# An antibody Fv against a DUF721 domain-containing protein

The target, a DUF721 domain-containing protein from an Acidobacteriota bacterium: MEPLSGVLFSLYRGSPQYGDWVVASLGAAWPGIVGERLAAECRPIRFRQSELVIAARDLGWAEALRGMKPRLLEKLRAATAGAVADLSVVVGGAGGGVP

The starting Fv: VH: QVQLKQSGPGLVQPSQSLSITCTVSGFSLTSYSVHWVRQSPGKGLEWLGVIRKDGKTYYNTPFTSRLSINKDNSKSQVFFKMNSLQSNDTAIYYCARDESEDSNVILYWGQGTLVTVSA VL: DILLTQSPVILSVSPGERVSFSCRASQSIDEVLHWYQQRTNGSPRLLIKYADDSMDGIPSRFSGSGSGTDFTLSINSVESEDIADYYCQQSLLLPFTFGAGTKLELK

This is the structural model for those sequences.
Amino acid sequence: MEPLSGVLFSLYRGSPQYGDWVVASLGAAWPGIVGERLAAECRPIRFRQSELVIAARDLGWAEALRGMKPRLLEKLRAATAGAVADLSVVVGGAGGGVP
Amino acid sequence: QVQLKQSGPGLVQPSQSLSITCTVSGFSLTSYSVHWVRQSPGKGLEWLGVIRKDGKTYYNTPFTSRLSINKDNSKSQVFFKMNSLQSNDTAIYYCARDESEDSNVILYWGQGTLVTVSA
Amino acid sequence: DILLTQSPVILSVSPGERVSFSCRASQSIDEVLHWYQQRTNGSPRLLIKYADDSMDGIPSRFSGSGSGTDFTLSINSVESEDIADYYCQQSLLLPFTFGAGTKLELK
């Protein structure tokens, strides 16, 4: 079991690689954060200035994710001790929707 | 305080069009989406479509060719129009507002408009 | 489309009894399932969002559970005001869909 630690998200803030660290950490725990079904259809791809960008497989899944934005933000804030404060959704992104 | 008040016809002849106006108060159509759901004895509750705060629409597949949802933000009105009604379109039609931020959680419902399609 | 199958069609119970409503999804929808109550001549009323998140003002006797494909709404002590139809609804994937409902009646 690899729980995300809120302390780690505080300690690495300010690092030039912080955004890449956040994306990698969230990606490793993705199904546990967003749910098994949703995790199969999207992935985190970018983090900057407290905003997480999520790539959805297609337009239908992007709409599903946008309609869940308040719910997803609750989960992401809890998992990152508030480091993620906003999210946006793009279709396909770099490399498509494979986790 | 949040209210959705529906108008529209009670009786529609086959092949005619249905128009329902949903007039909202207590919130702005620029901040919330409005869903349309109908309820009939044969099919129960059916989600028909949604108009988002930015005006984008999504329709349930069987209705895409004959349903349009529009709105006038300044008049706080959402317009439901469905063409080519048949007897199995007899139902109570609801407009309903999401809980928050174009969410897909429906919280506030209008009073419903009974639509009967006579043979 | 995601099919939601509710069972049983009718629940007949005495006041004070515990009752459970079943909703099964044709494919996994995670926790993205909502429960509505509809009394005679009324509009649907949202009871529980996201399987187990009770809305403000809903009596504590109502609870929800489940994830994936199997979901349950429970009333731990039925009251006469709970006579209604109960519907589950998923909003993970377009088009959103409802179950056919379970009618709660008192003996």

The site is mostly helical. One stretch runs from Val34 through a loop at Gly35 to Leu38, and the other from Trp61 to Lys75. Binder residues always carry the label VH or VL, and unlabelled residues are the target's. Numbering is sequential along each chain rather than following an antibody scheme. All structures and outcomes here are computed predictions, untested by experiment.

## The VL loops at Arg37, Trp61 and Arg71

The first variant puts arginine in place of VL Asp30, a CDR-L1 residue that lies against Gly35 and Arg37 and hydrogen-bonds to the backbone of Glu36, Arg37 and Leu38. The predicted call is reduced binding, so the starting design remains the current lead. The variant has no reliable pose. Aspartate suits the exposed backbone NH groups at the start of a helix, whereas arginine probably cannot serve them and brings positive charge beside Arg37.

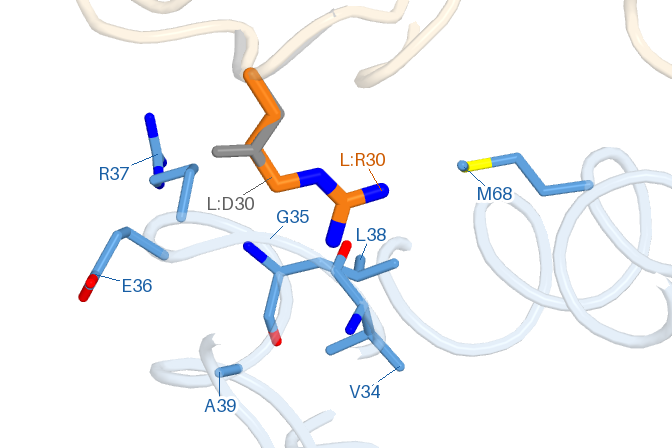
Arginine in place of VL Asp30, overlaid on the earlier pose near Gly35 to Leu38, with the old side chain gray, the new one orange and the target blue. In every panel, a dashed line is a polar contact in that particular model; a bond that most other predictions lack is treated as absent in the text.

Next come glutamine in place of VL Ser28, aspartate in place of VL Tyr50 and lysine in place of VL Leu93. The old residues provide, respectively, a backbone hydrogen bond to Arg37, packing on Arg71 and packing on Trp61. If these mutations are introduced, the predicted verdict is impairment. No dependable pose emerges, and no single mutation can be blamed.

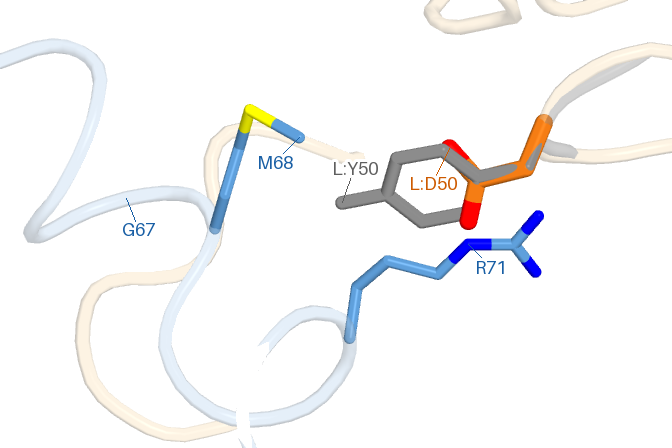
Aspartate in place of VL Tyr50, overlaid on the earlier pose beside Gly67, Met68 and Arg71.

Another variant changes only the CDR-L2 residue resting on Arg71, with isoleucine in place of VL Tyr50. With this mutation, predicted affinity falls, and the placement is again uncertain. A flat aromatic ring can lie along an arginine side chain, which branched isoleucine probably imitates poorly.

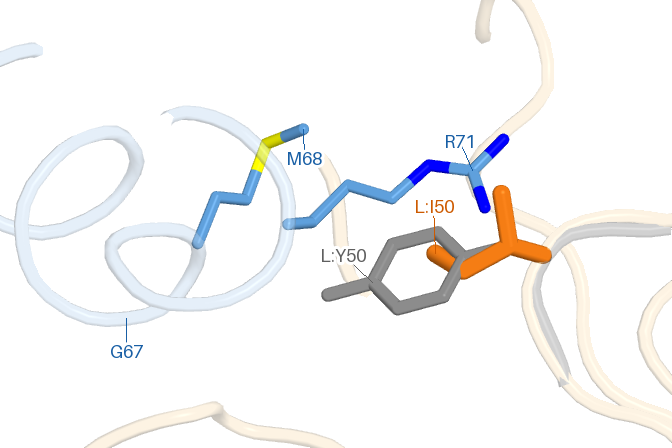
Isoleucine in place of VL Tyr50, overlaid on the earlier pose near Met68 and Arg71.

Further along CDR-L2, tryptophan goes in place of VL Asp53, which only grazes Arg71. This variant is one to drop, as it is predicted to bind worse. Without a trustworthy pose we can only infer that a small acid suits the neighborhood of Arg71 better than a bulky neutral ring.

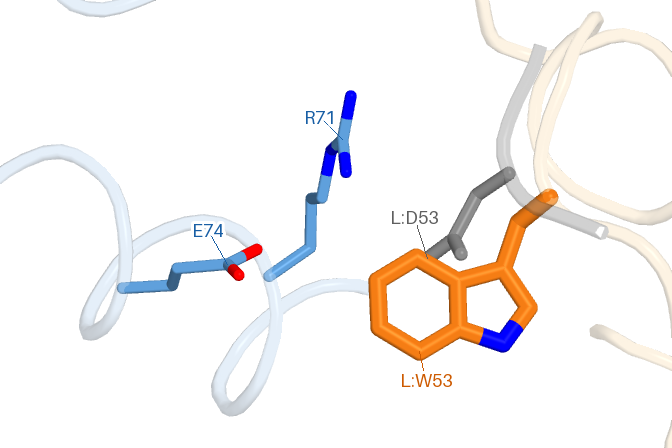
Tryptophan in place of VL Asp53, with Arg71 and Glu74.

In CDR-L3, proline goes in place of VL Leu93, which packs against Trp61. The variant far outperforms the current lead in predicted binding and takes its place. Proline still packs on Trp61. Elsewhere, VH Asn104 gains a hydrogen bond to the Glu63 backbone, while VL Ser28 loses its bond to Arg37. Proline may steady the loop in a way that seats this particular design better.

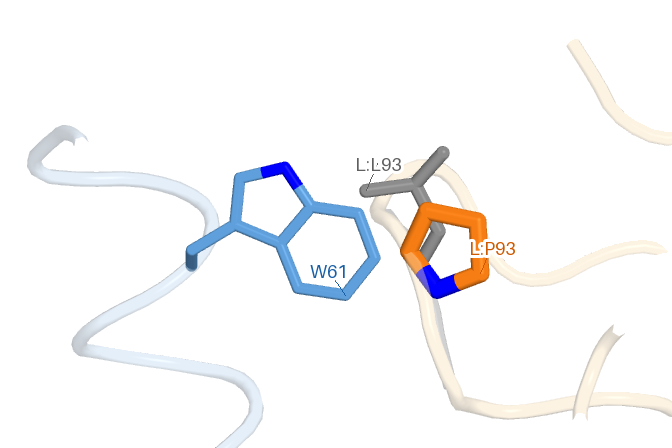
Proline in place of VL Leu93, beside Trp61.

## The VH loops around Glu63

Now consider aspartate in place of VH Asn104. This CDR-H3 asparagine hydrogen-bonds to the Glu63 backbone, packs on Gly67 and forms a backbone-to-backbone bond with it. The prediction is reduced binding. The Gly67 contacts survive, but the bond to Glu63 disappears. Aspartate lacks the amide that can donate to a backbone carbonyl, and nothing here appears to make up for that loss.

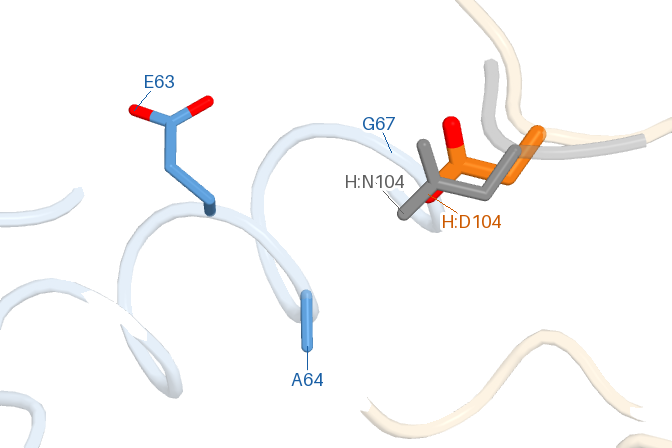
Aspartate in place of VH Asn104, with Glu63, Ala64 and Gly67.

In CDR-H2, arginine goes in place of VH Lys56, which has no lasting contact with the target. Here the predicted verdict is improvement, and the current lead now carries this arginine along with VL Pro93. The new side chain forms a salt bridge with Glu63. Its longer reach and broad guanidinium group probably allow the pairing, which seems to outweigh the like charge of nearby Arg66.

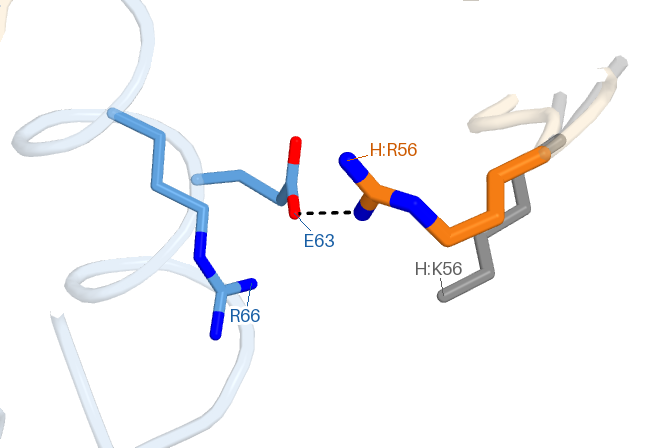
Arginine in place of VH Lys56, with Glu63 and Arg66.

## The VL contacts along both helical stretches

Back in CDR-L1, serine goes in place of VL Asp30, the residue bonded to the backbone from Glu36 to Leu38. With serine there, predicted affinity falls sharply, and no convincing pose is found. Since both a large and a small replacement lose ground, the carboxylate itself probably matters: a short, neutral hydroxyl is unlikely to satisfy the same run of backbone groups.

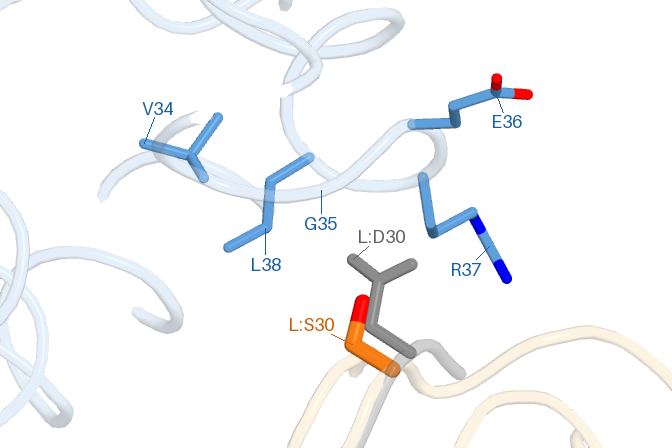
Serine in place of VL Asp30, with Val34 to Leu38.

The next variant combines histidine in place of VL Tyr50, valine in place of VL Pro93 and phenylalanine in place of VL Leu94. The old residues sit against Arg71, Trp61 and Gly60, respectively. It is predicted to bind far worse and is set aside.

Histidine and valine keep those partners, and phenylalanine spreads over Gly60, Glu63 and Ala64. VH Arg52 gains a bond to the Glu63 backbone, VH Asn104 switches its bond from Glu63 to Ala64, and VL Leu92 replaces VL Val32 against Met68. The shuffling suggests a less favorable seating, though the mutations cannot be judged separately.

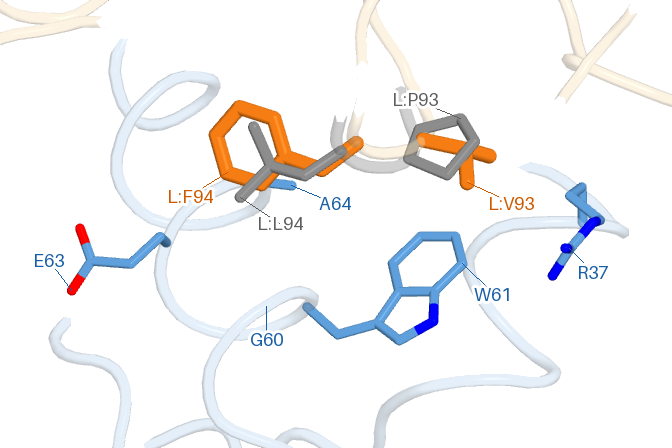
Phenylalanine in place of VL Leu94 and valine in place of VL Pro93, with Gly60, Trp61, Glu63 and Ala64.

## CDR-H2 and CDR-H3 along the Glu63 helix

Aspartate in place of VH Asn104 is now tried with VH Arg56 present. As before, the asparagine engages Gly67 and the Glu63 backbone. The variant underperforms the current lead in predicted binding by a wide margin. Again the Gly67 contacts stay and the Glu63 bond goes, which is the likely cost. The contacts do not explain why the penalty is larger this time.

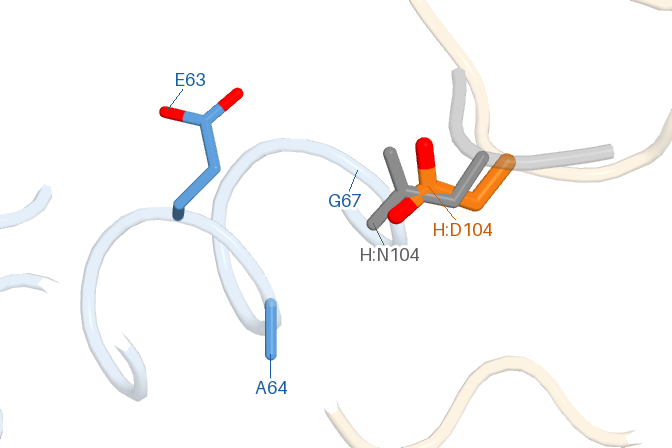
Aspartate in place of VH Asn104, shown with Glu63, Ala64 and Gly67.

Take next lysine in place of VH Arg52, which forms a salt bridge with Glu63. The predicted call is weaker binding, even though lysine keeps the bridge. As at VH position 56, charge alone seems insufficient, perhaps because arginine offers a carboxylate better hydrogen-bonding geometry.

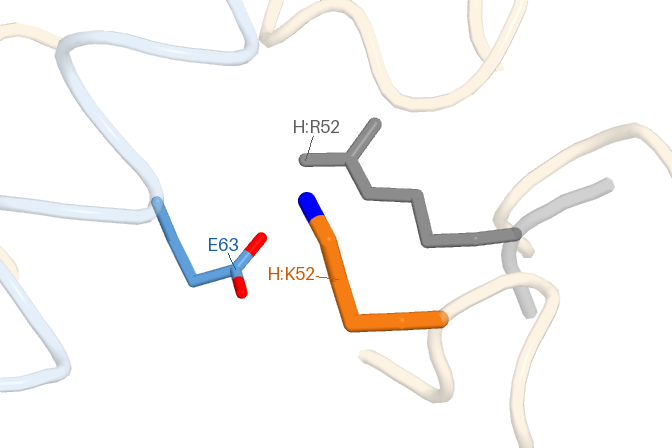
Lysine in place of VH Arg52, with Glu63.

In CDR-H3, serine goes in place of VH Asp102, which lightly brushes Arg66 and Gly67. The expected effect on binding is impairment. Serine skims the stretch from Arg66 to Pro70 without taking hold. The aspartate's charge may help near Arg66 and Lys69 even without a steady salt bridge.

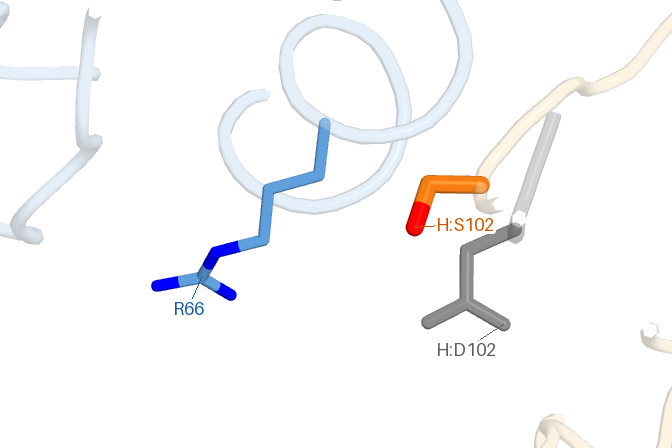
Serine in place of VH Asp102, beside Arg66.

## The surface from Gly67 to Lys75

Another variant has tryptophan in place of VL Tyr50, the ring lying on Arg71. With it, predicted affinity drops. Tryptophan covers Met68 as well as Arg71, and VL Leu92 also reaches Met68, but VH Asn104 loses its bond to Glu63. The larger ring may nudge the Fv out of position, so aromatic character alone does not seem enough.

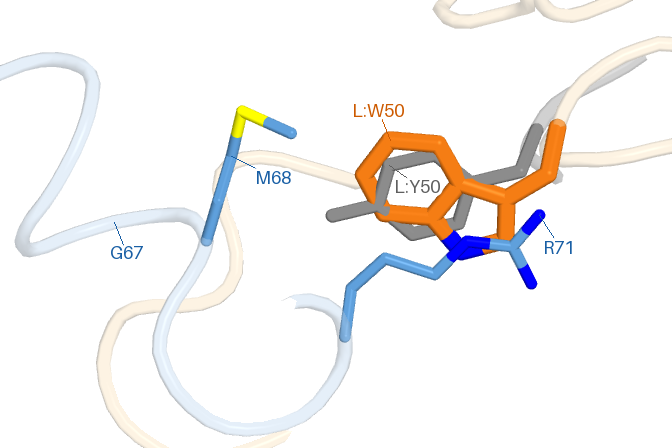
Tryptophan in place of VL Tyr50, with Gly67, Met68 and Arg71.

Next, aspartate in place of VH Asn104 is combined with threonine in place of VL Asp52 and leucine in place of VL Pro93. The asparagine engages Glu63 and Gly67, VL Asp52 has no persistent target contact, and the proline rests on Trp61. This variant is a keeper: it is predicted to bind better and becomes the current lead.

VH Asp104 holds only Gly67, VL Thr52 has no steady partner, and VL Leu93 packs on Trp61. VL Leu92 leaves Arg37. Meanwhile VH Asp102 gains packing and a backbone-to-backbone bond with Lys69, and VH Ser103 settles against Pro70. This new CDR-H3 seating may offset the lost Glu63 bond. No one mutation earns the credit, and since VH Asp104 alone is unfavorable, its effect evidently depends on context.

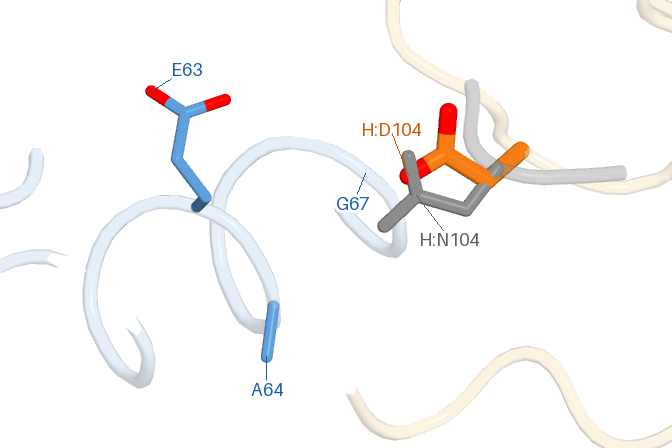
Aspartate in place of VH Asn104, near Glu63, Ala64 and Gly67.

In CDR-L1, tryptophan goes in place of VL Glu31, which packs on Arg71 and forms salt bridges with Arg71 and Lys75. In predicted binding, the variant trails the current lead badly. Tryptophan hydrogen-bonds to the Val34 backbone and packs against Leu38, Met68, Arg71, Leu72 and Lys75. VL Tyr50 and VL Leu92 gain contacts too, but the salt bridges vanish and VH Asp102 lets go of Lys69. The extra packing probably cannot repay those losses.

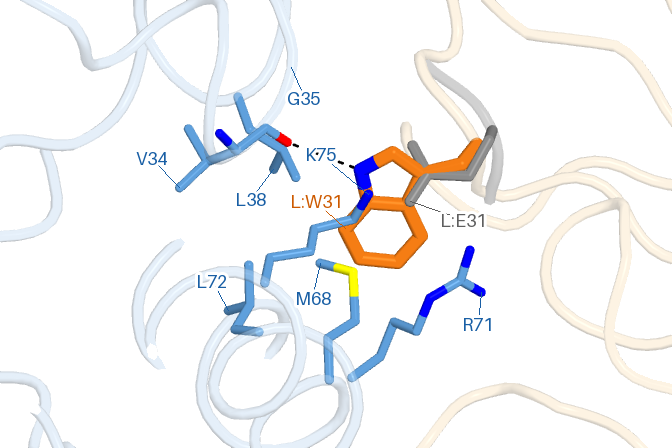
Tryptophan in place of VL Glu31, with Val34, Leu38, Met68, Arg71, Leu72 and Lys75.

## What this target wants from a binder

The best design overall: VH: QVQLKQSGPGLVQPSQSLSITCTVSGFSLTSYSVHWVRQSPGKGLEWLGVIRKDGRTYYNTPFTSRLSINKDNSKSQVFFKMNSLQSNDTAIYYCARDESEDSDVILYWGQGTLVTVSA VL: DILLTQSPVILSVSPGERVSFSCRASQSIDEVLHWYQQRTNGSPRLLIKYATDSMDGIPSRFSGSGSGTDFTLSINSVESEDIADYYCQQSLLLPFTFGAGTKLELK

It differs from the start by VH Arg56, VH Asp104 and VL Thr52, with VL position 93 back at leucine. Its modelled interface is confident, and its predicted binding is far better than the starting design's.

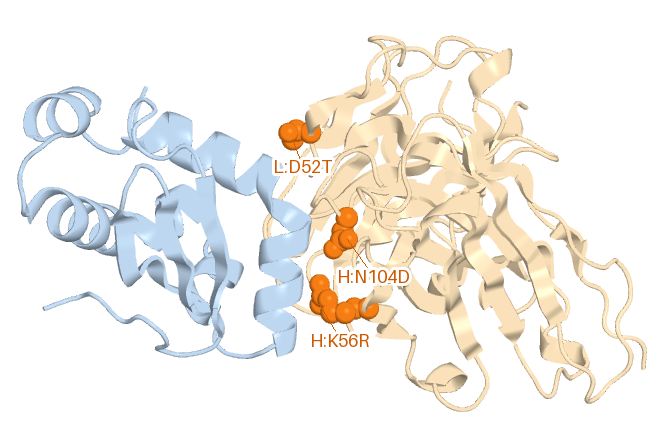
The whole final complex, with the target pale blue, the binder pale orange and side chains that differ from the start as orange spheres.

The predictions favor matched charges. Glu63 prefers arginine over lysine at VH 52 and 56, with VH Tyr58 adding a hydrogen bond. Arg71 and Lys75 favor glutamate at VL 31, and Arg71 also takes tyrosine at VL 50 and aspartate at VL 53, which forms a salt bridge in the final model. The backbone from Glu36 to Leu38 favors aspartate at VL 30, while VL Gln27 and VL Ser28 bond to Arg37.

Modest nonpolar side chains cover the rest: VL Val32 on Met68, and VL Leu92 with leucine or proline at VL 93 on Trp61. CDR-H3 follows the target from Gly67 to Pro70, favoring aspartate at VH 102, while aspartate at VH 104 is favored only with its accompanying mutations. The predictions argue against removing the acids that face the target and against tryptophan at VL 31, 50 or 53, even where it adds contact.